# Nanobody mutations against a bacterial TerB family protein

The starting design was a 115-residue nanobody (VHH), modelled against a largely helical surface of a bacterial TerB family tellurite resistance protein.

Target sequence: MPPLSELGKFKRLAELFVLAMKVNLTITHEQHQMAIYCLTEYGLSEHQAESFLNSGFEKLERGLIRNPELVMQAVADAFRPRDHGYILSQIQAILETQPITEEVQKFFDRCCEYLYHEM

Starting nanobody: QVQLVESGGALVQPGGSLRLSCAASGFIRNPYIARWYRQAPGKEREWVAGMFIRSGRTSYEDSVKGRFTISRDDARNTVYLQMNSLKPEDTAVYYCNVRSRRSYWGQGTQVTVSS

In silico complex, binder last:
Amino acid sequence: MPPLSELGKFKRLAELFVLAMKVNLTITHEQHQMAIYCLTEYGLSEHQAESFLNSGFEKLERGLIRNPELVMQAVADAFRPRDHGYILSQIQAILETQPITEEVQKFFDRCCEYLYHEM
Amino acid sequence: QVQLVESGGALVQPGGSLRLSCAASGFIRNPYIARWYRQAPGKEREWVAGMFIRSGRTSYEDSVKGRFTISRDDARNTVYLQMNSLKPEDTAVYYCNVRSRRSYWGQGTQVTVSS
Repeated sequence: MPPLSELGKFKRLAELFVLAMKVNLTITHEQHQMAIYCLTEYGLSEHQAESFLNSGFEKLERGLIRNPELVMQAVADAFRPRDHGYILSQIQAILETQPITEEVQKFFDRCCEYLYHEM
Repeated sequence: QVQLVESGGALVQPGGSLRLSCAASGFIRNPYIARWYRQAPGKEREWVAGMFIRSGRTSYEDSVKGRFTISRDDARNTVYLQMNSLKPEDTAVYYCNVRSRRSYWGQGTQVTVSS
């Protein structure tokens, strides 16, 4: 289980995963399970991962996430640059559970502009 | 500075085939997506095909689905677009794009489908 002082960054990551799941406006069980799996890779329980994702969905439904790029920036700031490449691979895995539309590709392009590993 | 170079554009009759190639002049760190776009005269550039490089998952614009195939040769670091059953409406300049942290573009190659 990650320390309590680090849970804030995983809440931000869950918000980004929610945005990735909602790109095509519908969410499947496969998408949701992939996002849970990605969060558990950091030591979160499935319950914690689901709780963070539900919080992100609620924020999105309430209009509290107005600019997806602000969430991308928040994740970039909260995680070390050396972690950014892995986060991009997790985002890609979530996106690949849905049709690869032009909107999916545009979303990933934006993520790449904010998240990158140290050269 | 890394540049992408497209080749293979030609004049071809309807129903014909062409294979476009896209090679990088140097190393691109962590490429994630390879794509092809096209721009017909007087129109805006439109997306044609894309590939997530690591997984190999591909996607296509509806009008080319089943006729065009994007692929990549890892050993040659080259991206391809195989175009079959070509139609006059496929006439355009075709552009290669590779997305990493930066977006890399080629200069384009002209494909003309005409009787």

Residues are numbered sequentially along each chain, not by an antibody scheme. Nothing was measured: the structures were predicted, and each effect on binding reflects how the prediction rated the interface.

Binder residues Y32 and I33 of CDR1 and F52 of CDR2 gathered around target F108, with F52 also touching target Q92, E96 and I100. In CDR2, S55 and R57 hydrogen-bonded to target E96, and S59 to the backbone of target I100. Framework W47 lay against target E102 and Q105. Binder R35 formed a salt bridge with target D109, while R99 of CDR3 paired with both D109 and E113. Binder R29, N30 and R101 reached the target's C-terminal residues.

## I33L + R101H

This mutant ranked far better than the starting design and became the parent sequence, the base for further mutations. Binder I33 had rested on target F108, whereas L33 leaned against Q105. H101 kept the contact that R101 had made with target Y116.

Leucine branches farther from the backbone than isoleucine and may have fitted the helix surface better, while histidine offered a compact ring beside a tyrosine. Either mutation, or both, could have produced the gain.

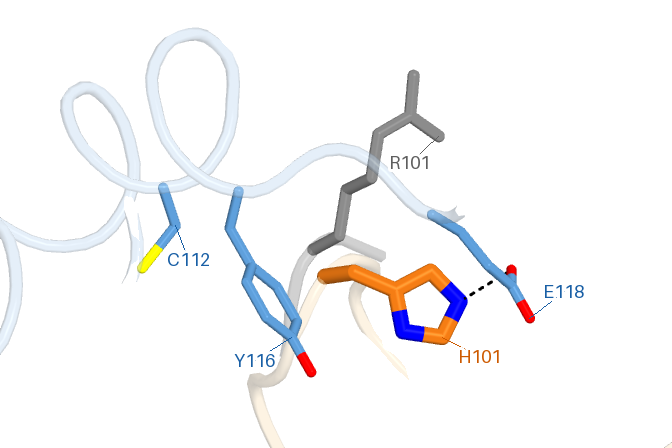
R101H near target C112, Y116 and E118, with the old side chain gray, the new one orange and target residues blue. The close-ups each come from a single predicted structure, whose polar contacts are dashed; only those that persist from model to model count as bonds in the text.

## L33H + R35H + S59V

The triple mutant came out far behind in the prediction and could not be placed reliably on the target. In the parent sequence, L33 touched target Q105, R35 paired with D109, and S59 hydrogen-bonded to Q105 and the I100 backbone. Histidine is shorter than arginine and mostly neutral, and valine has no hydroxyl, so lost polar bonds were a plausible cause.

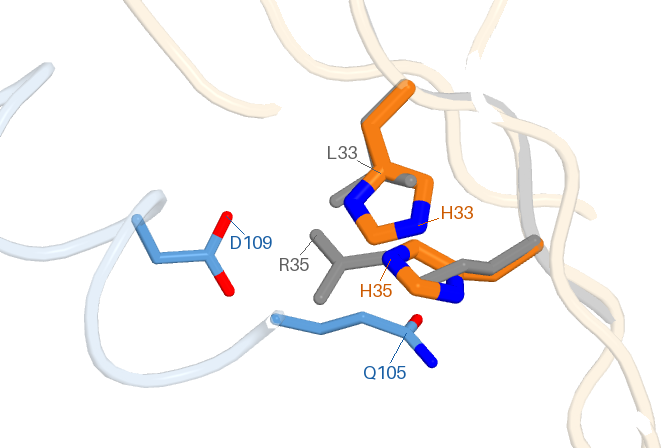
L33H and R35H overlaid on the parent pose, with target Q105 and D109.

## S55D

S55D ranked worse and was dropped. The binder's serine had hydrogen-bonded to target E96. Aspartate still touched that glutamate but brought two negative charges close together, so a favorable bond had probably been traded for repulsion.

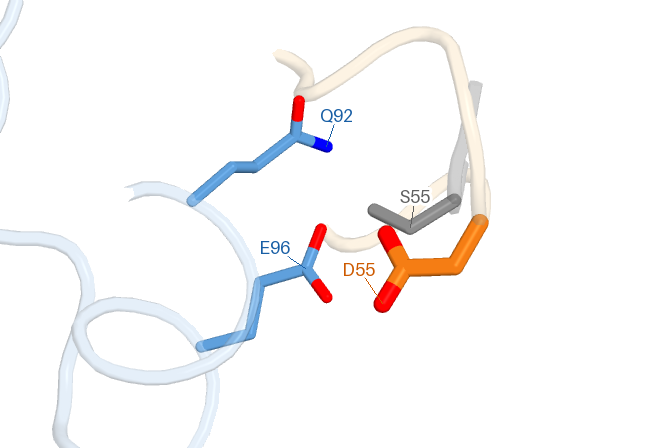
S55D beside target Q92 and E96.

## Y32K + R99L

Together these mutations were predicted to diminish binding greatly, and no dependable binding mode emerged. Binder Y32 had covered target L88, F108 and Y116, a largely nonpolar patch that would be expected to suit lysine poorly. Leucine at 99 could not replace the arginine's salt bridges to target D109 and E113. The pair did not reveal how much each change cost.

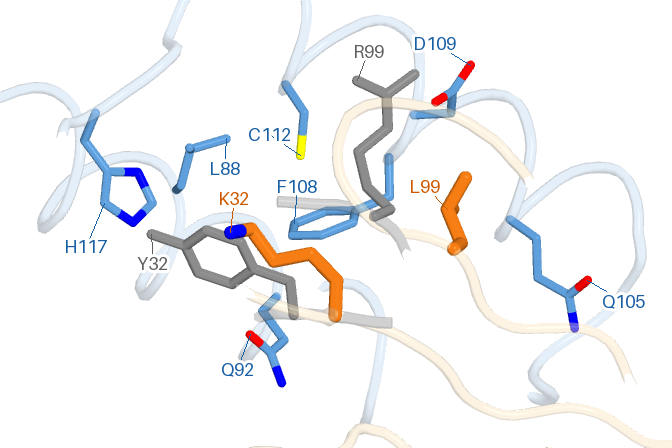
Y32K and R99L among target residues including L88, F108, D109 and C112.

## R57N

R57N gave a better predicted binder and was carried into the parent sequence. Binder R57 had stretched along target E96 and I100, hydrogen-bonding to the E96 backbone. N57 kept only a hydrogen bond to E96. A short amide may have provided that bond without the cost of ordering a long, flexible side chain, although the contacts alone did not explain the gain.

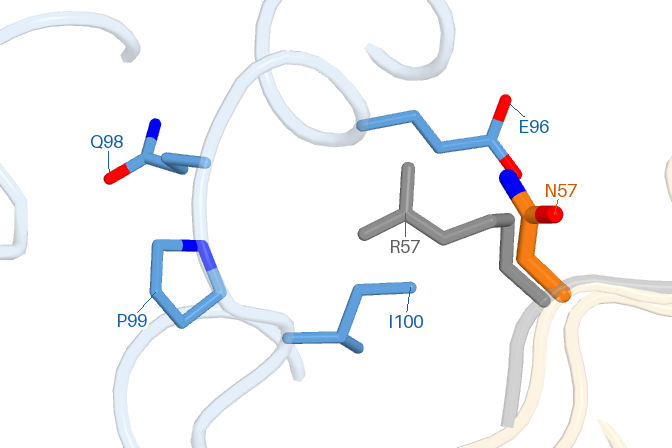
R57N with target E96, Q98, P99 and I100.

## L33K + S55Q

This pair ranked far worse, leaving the nanobody's position uncertain. Binder L33 had lain against target Q105, and S55 had bonded to E96. Lysine may have put a charge too near the hydrophobic center of the interface. Glutamine can donate a hydrogen bond, but it may have been too long for the spacing that served serine.

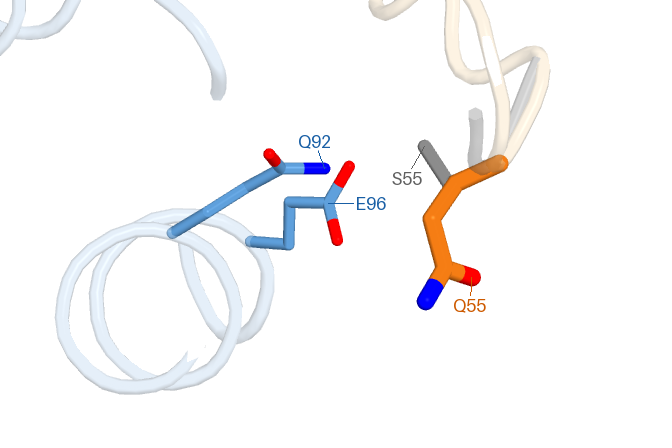
S55Q superimposed on the parent pose, beside target Q92 and E96.

## Y32D + F52Y

The prediction put this mutant far behind the parent sequence and gave no trustworthy complex. Both binder rings had touched target F108, with Y32 also meeting L88 and F52 meeting Q92, E96 and I100. Aspartate would be costly to bury against nonpolar residues, and the added hydroxyl at 52 might have crowded its site. F52Y was not tested alone, so its own effect remained unknown.

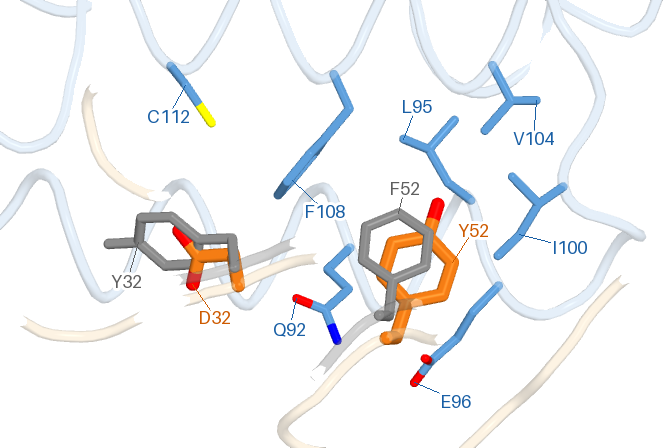
F52Y and Y32D with target residues including Q92, E96, I100 and F108.

## H101W

H101W ranked about level with the parent sequence, which kept its histidine. Both rings lay against target Y116 and H117. The larger indole engaged the same partners, suggesting that this edge of the interface had room for bulk but did not reward it.

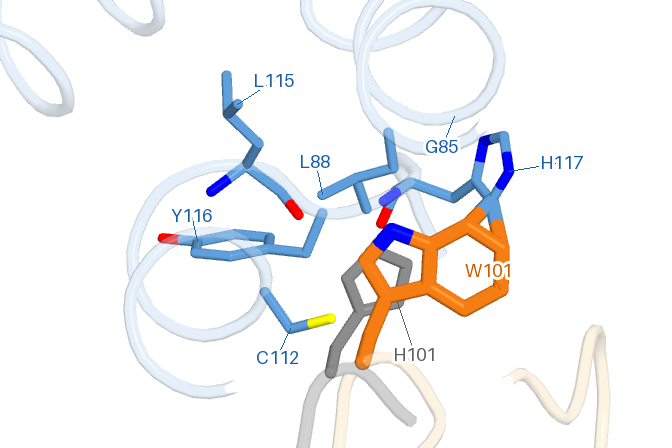
H101W near target residues including C112, L115, Y116 and H117.

## R35F + S55G

The double mutant was a far poorer predicted binder, with no well-defined placement. Phenylalanine could not reproduce the salt bridge from binder R35 to target D109, and glycine lacked the hydroxyl that S55 had offered to E96. Losing partners for two of the target's acidic residues at once was a likely explanation.

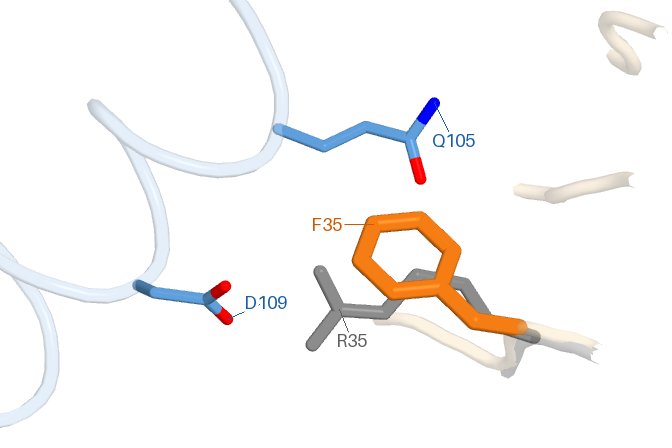
R35F laid onto the parent pose, with target Q105 and D109.

## R99Q

On its own, R99Q ranked far worse, and the predicted complex became unreliable. Binder R99 had lain against target D109 and C112 while forming salt bridges to D109 and E113. These acids sit about one helical turn apart, where a single arginine can reach both. Glutamine is polar but shorter and uncharged, so the position appeared to need arginine's charge, its reach, or both.

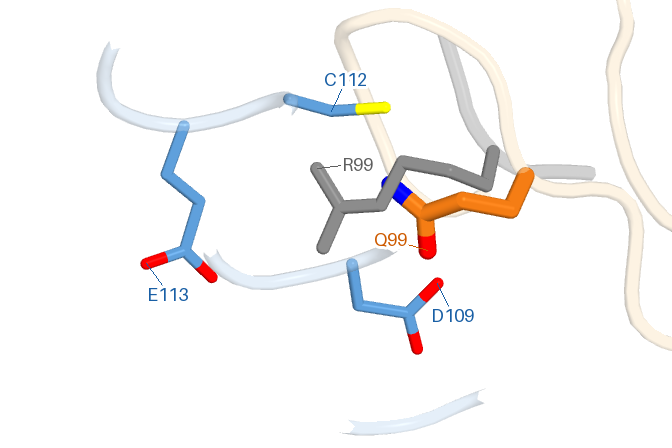
R99Q with target D109, C112 and E113.

## F52E + R99E

These two glutamates were predicted to diminish binding sharply, and their contacts could not be assigned with confidence. In the parent arrangement, binder E99 would have faced target D109 and E113. Binder E52 would have sat near target E96, without the ring that had covered I100 and F108. Both changes probably conflicted with an already acidic surface.

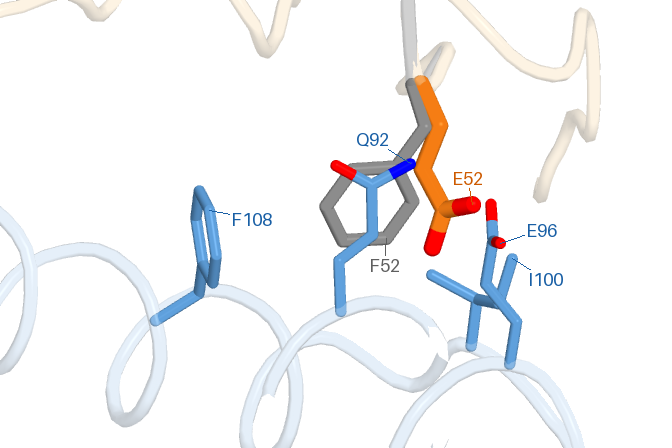
F52E overlaid on the parent pose, among target Q92, E96, I100 and F108.

## Y32P

Y32P came out far behind in the prediction. Binder Y32 had touched target L88 and F108, whereas proline gave up L88 and met F108, C112 and Y116. Elsewhere, binder L33 gained contact with target F108, and binder S100 with Y116.

These contacts did not account for so large a drop. Proline restricts the backbone and removes its amide hydrogen, so it may have strained CDR1.

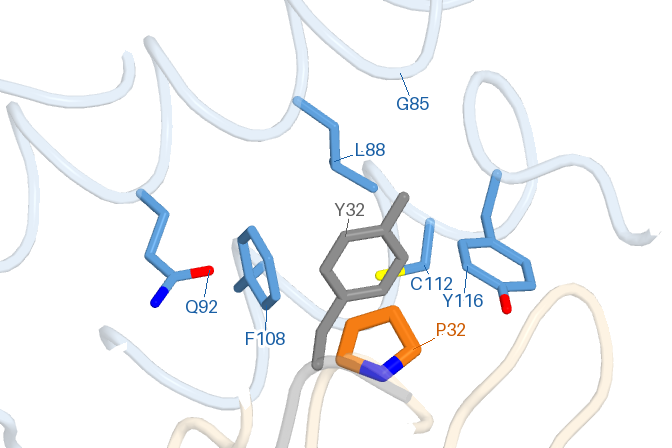
Y32P with target residues including L88, F108, C112 and Y116.

## N57K + R99L + H101R

This combination ranked far worse and yielded no convincing docked structure. It replaced the binder asparagine bonded to target E96, removed the salt bridges to D109 and E113, and restored the original arginine where H101 had met Y116 and H117. Given the R99Q result, losing R99 could have been sufficient, though the other mutations may have contributed.

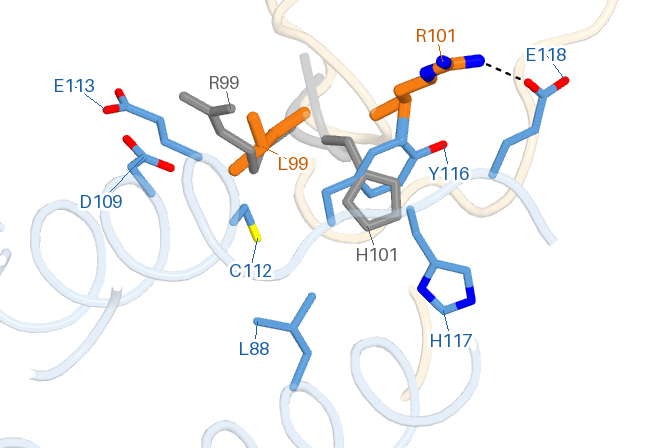
H101R and R99L near target residues including D109, E113, Y116 and H117.

## Y32L + G50S + S55T

This mutant came out ahead in the prediction, and all three mutations entered the parent sequence. Binder L32 held on to target F108 but lost L88, while neighboring L33 gained contact with F108. Binder G50 had only grazed target Q105; S50 hydrogen-bonded to it, as binder W47 lost its own bond to Q105. T55 retained the hydrogen bond to target E96 and also nestled against that residue.

The new hydroxyl at 50, the extra methyl at 55 and the pairing of two leucines on target F108 were all plausible benefits, but none was isolated.

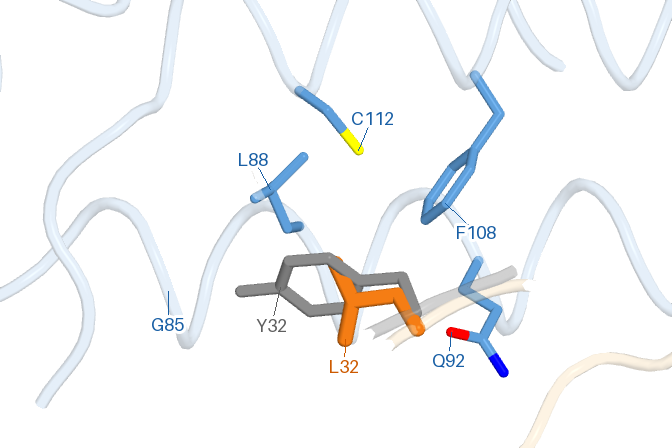
Y32L with target G85, L88, Q92, F108 and C112.

## R29K + L32W

Predicted binding was essentially unchanged, and this pair was not kept. Binder R29 had only brushed target E118, and K29 was similarly marginal against H117 and E118. W32 spread across target G85, L88, S89, F108 and C112, where leucine had met only F108, but binder L33 lost its F108 contact. That loss may have offset the wider coverage.

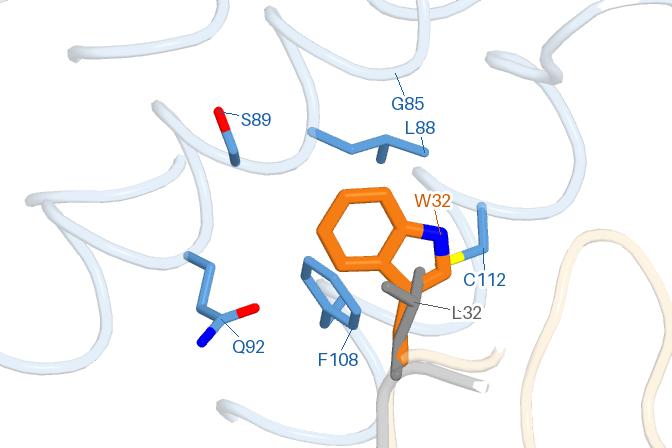
L32W among target G85, L88, S89, Q92, F108 and C112.

## S59T + S100N

The mutant was a poorer predicted binder than the parent sequence. Binder T59 preserved serine's contact with target I100, including the backbone hydrogen bond. Binder S100 had made only glancing contact with target C112, whereas N100 rested on Y116. Binder N30 also gained Y116, and L33 lost target F108. A shift from the hydrophobic center toward the terminal loop might have been unfavorable, but the contacts gave no clear cause.

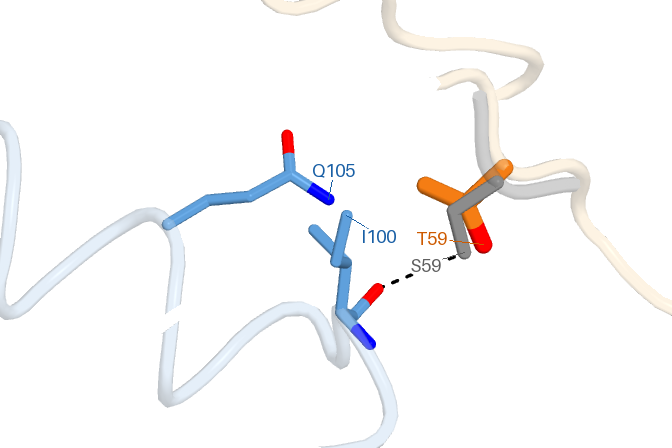
S59T beside target I100 and Q105.

## R29W + S50D

This pair ranked far worse, and the prediction did not settle on a credible complex. Binder R29 had scarcely reached target E118, while S50 had hydrogen-bonded to Q105. Aspartate at 50 may have buried a negative charge against an acidic face, although a penalty from the bulky W29 could not be excluded.

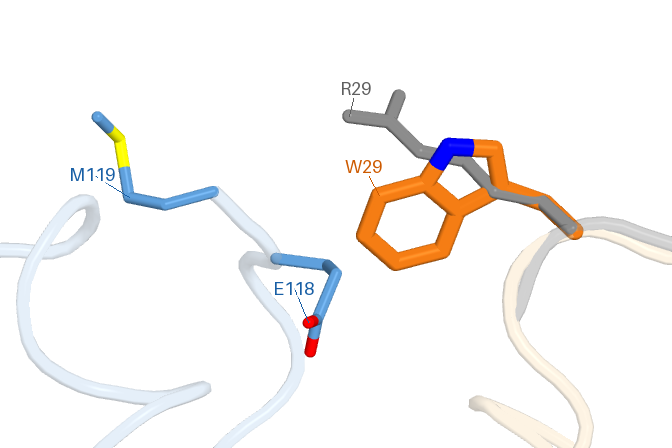
R29W superimposed on the parent pose, near target E118 and M119.

## Y32L + I33L + G50S + S55T + R57N + R101H

The best design carried these six mutations. It ranked far better than the starting nanobody, and its interface was predicted with confidence.

Final nanobody: QVQLVESGGALVQPGGSLRLSCAASGFIRNPLLARWYRQAPGKEREWVASMFIRTGNTSYEDSVKGRFTISRDDARNTVYLQMNSLKPEDTAVYYCNVRSHRSYWGQGTQVTVSS

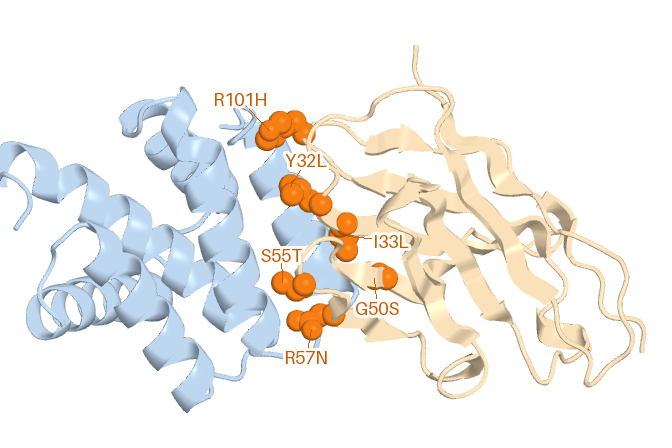
The whole final complex, with the target pale blue, the binder pale orange and side chains that differ from the start shown as orange spheres.

## What the predictions favored

The predictions favored a hydrophobic cluster on target F108, supplied by binder L32, L33 and F52, beside positive charges for target D109 and E113. Binder R99 had the clearest support, since replacing it alone greatly diminished predicted binding. R35 and F52 also appeared worth keeping, although they were changed only in combinations.

Around this center, the better-ranked designs used small, neutral hydrogen-bonding residues: serine at 50 for target Q105, serine or threonine at 55 for E96, and serine at 59 for the I100 backbone. Asparagine ranked above arginine at binder position 57, and framework W47 remained against target E102 and Q105. Binder position 32 accommodated tyrosine, leucine or tryptophan, and 101 accommodated histidine or tryptophan, with no evident reward for the largest ring.

The predictions argued against removing R99, placing proline at 32, or setting an acid at 55 opposite target E96. Combinations that put a charge into the hydrophobic cluster or an acid at 50 also ranked far worse. Matching the target's charges and nonpolar patches served predicted binding better than simply touching more of its surface.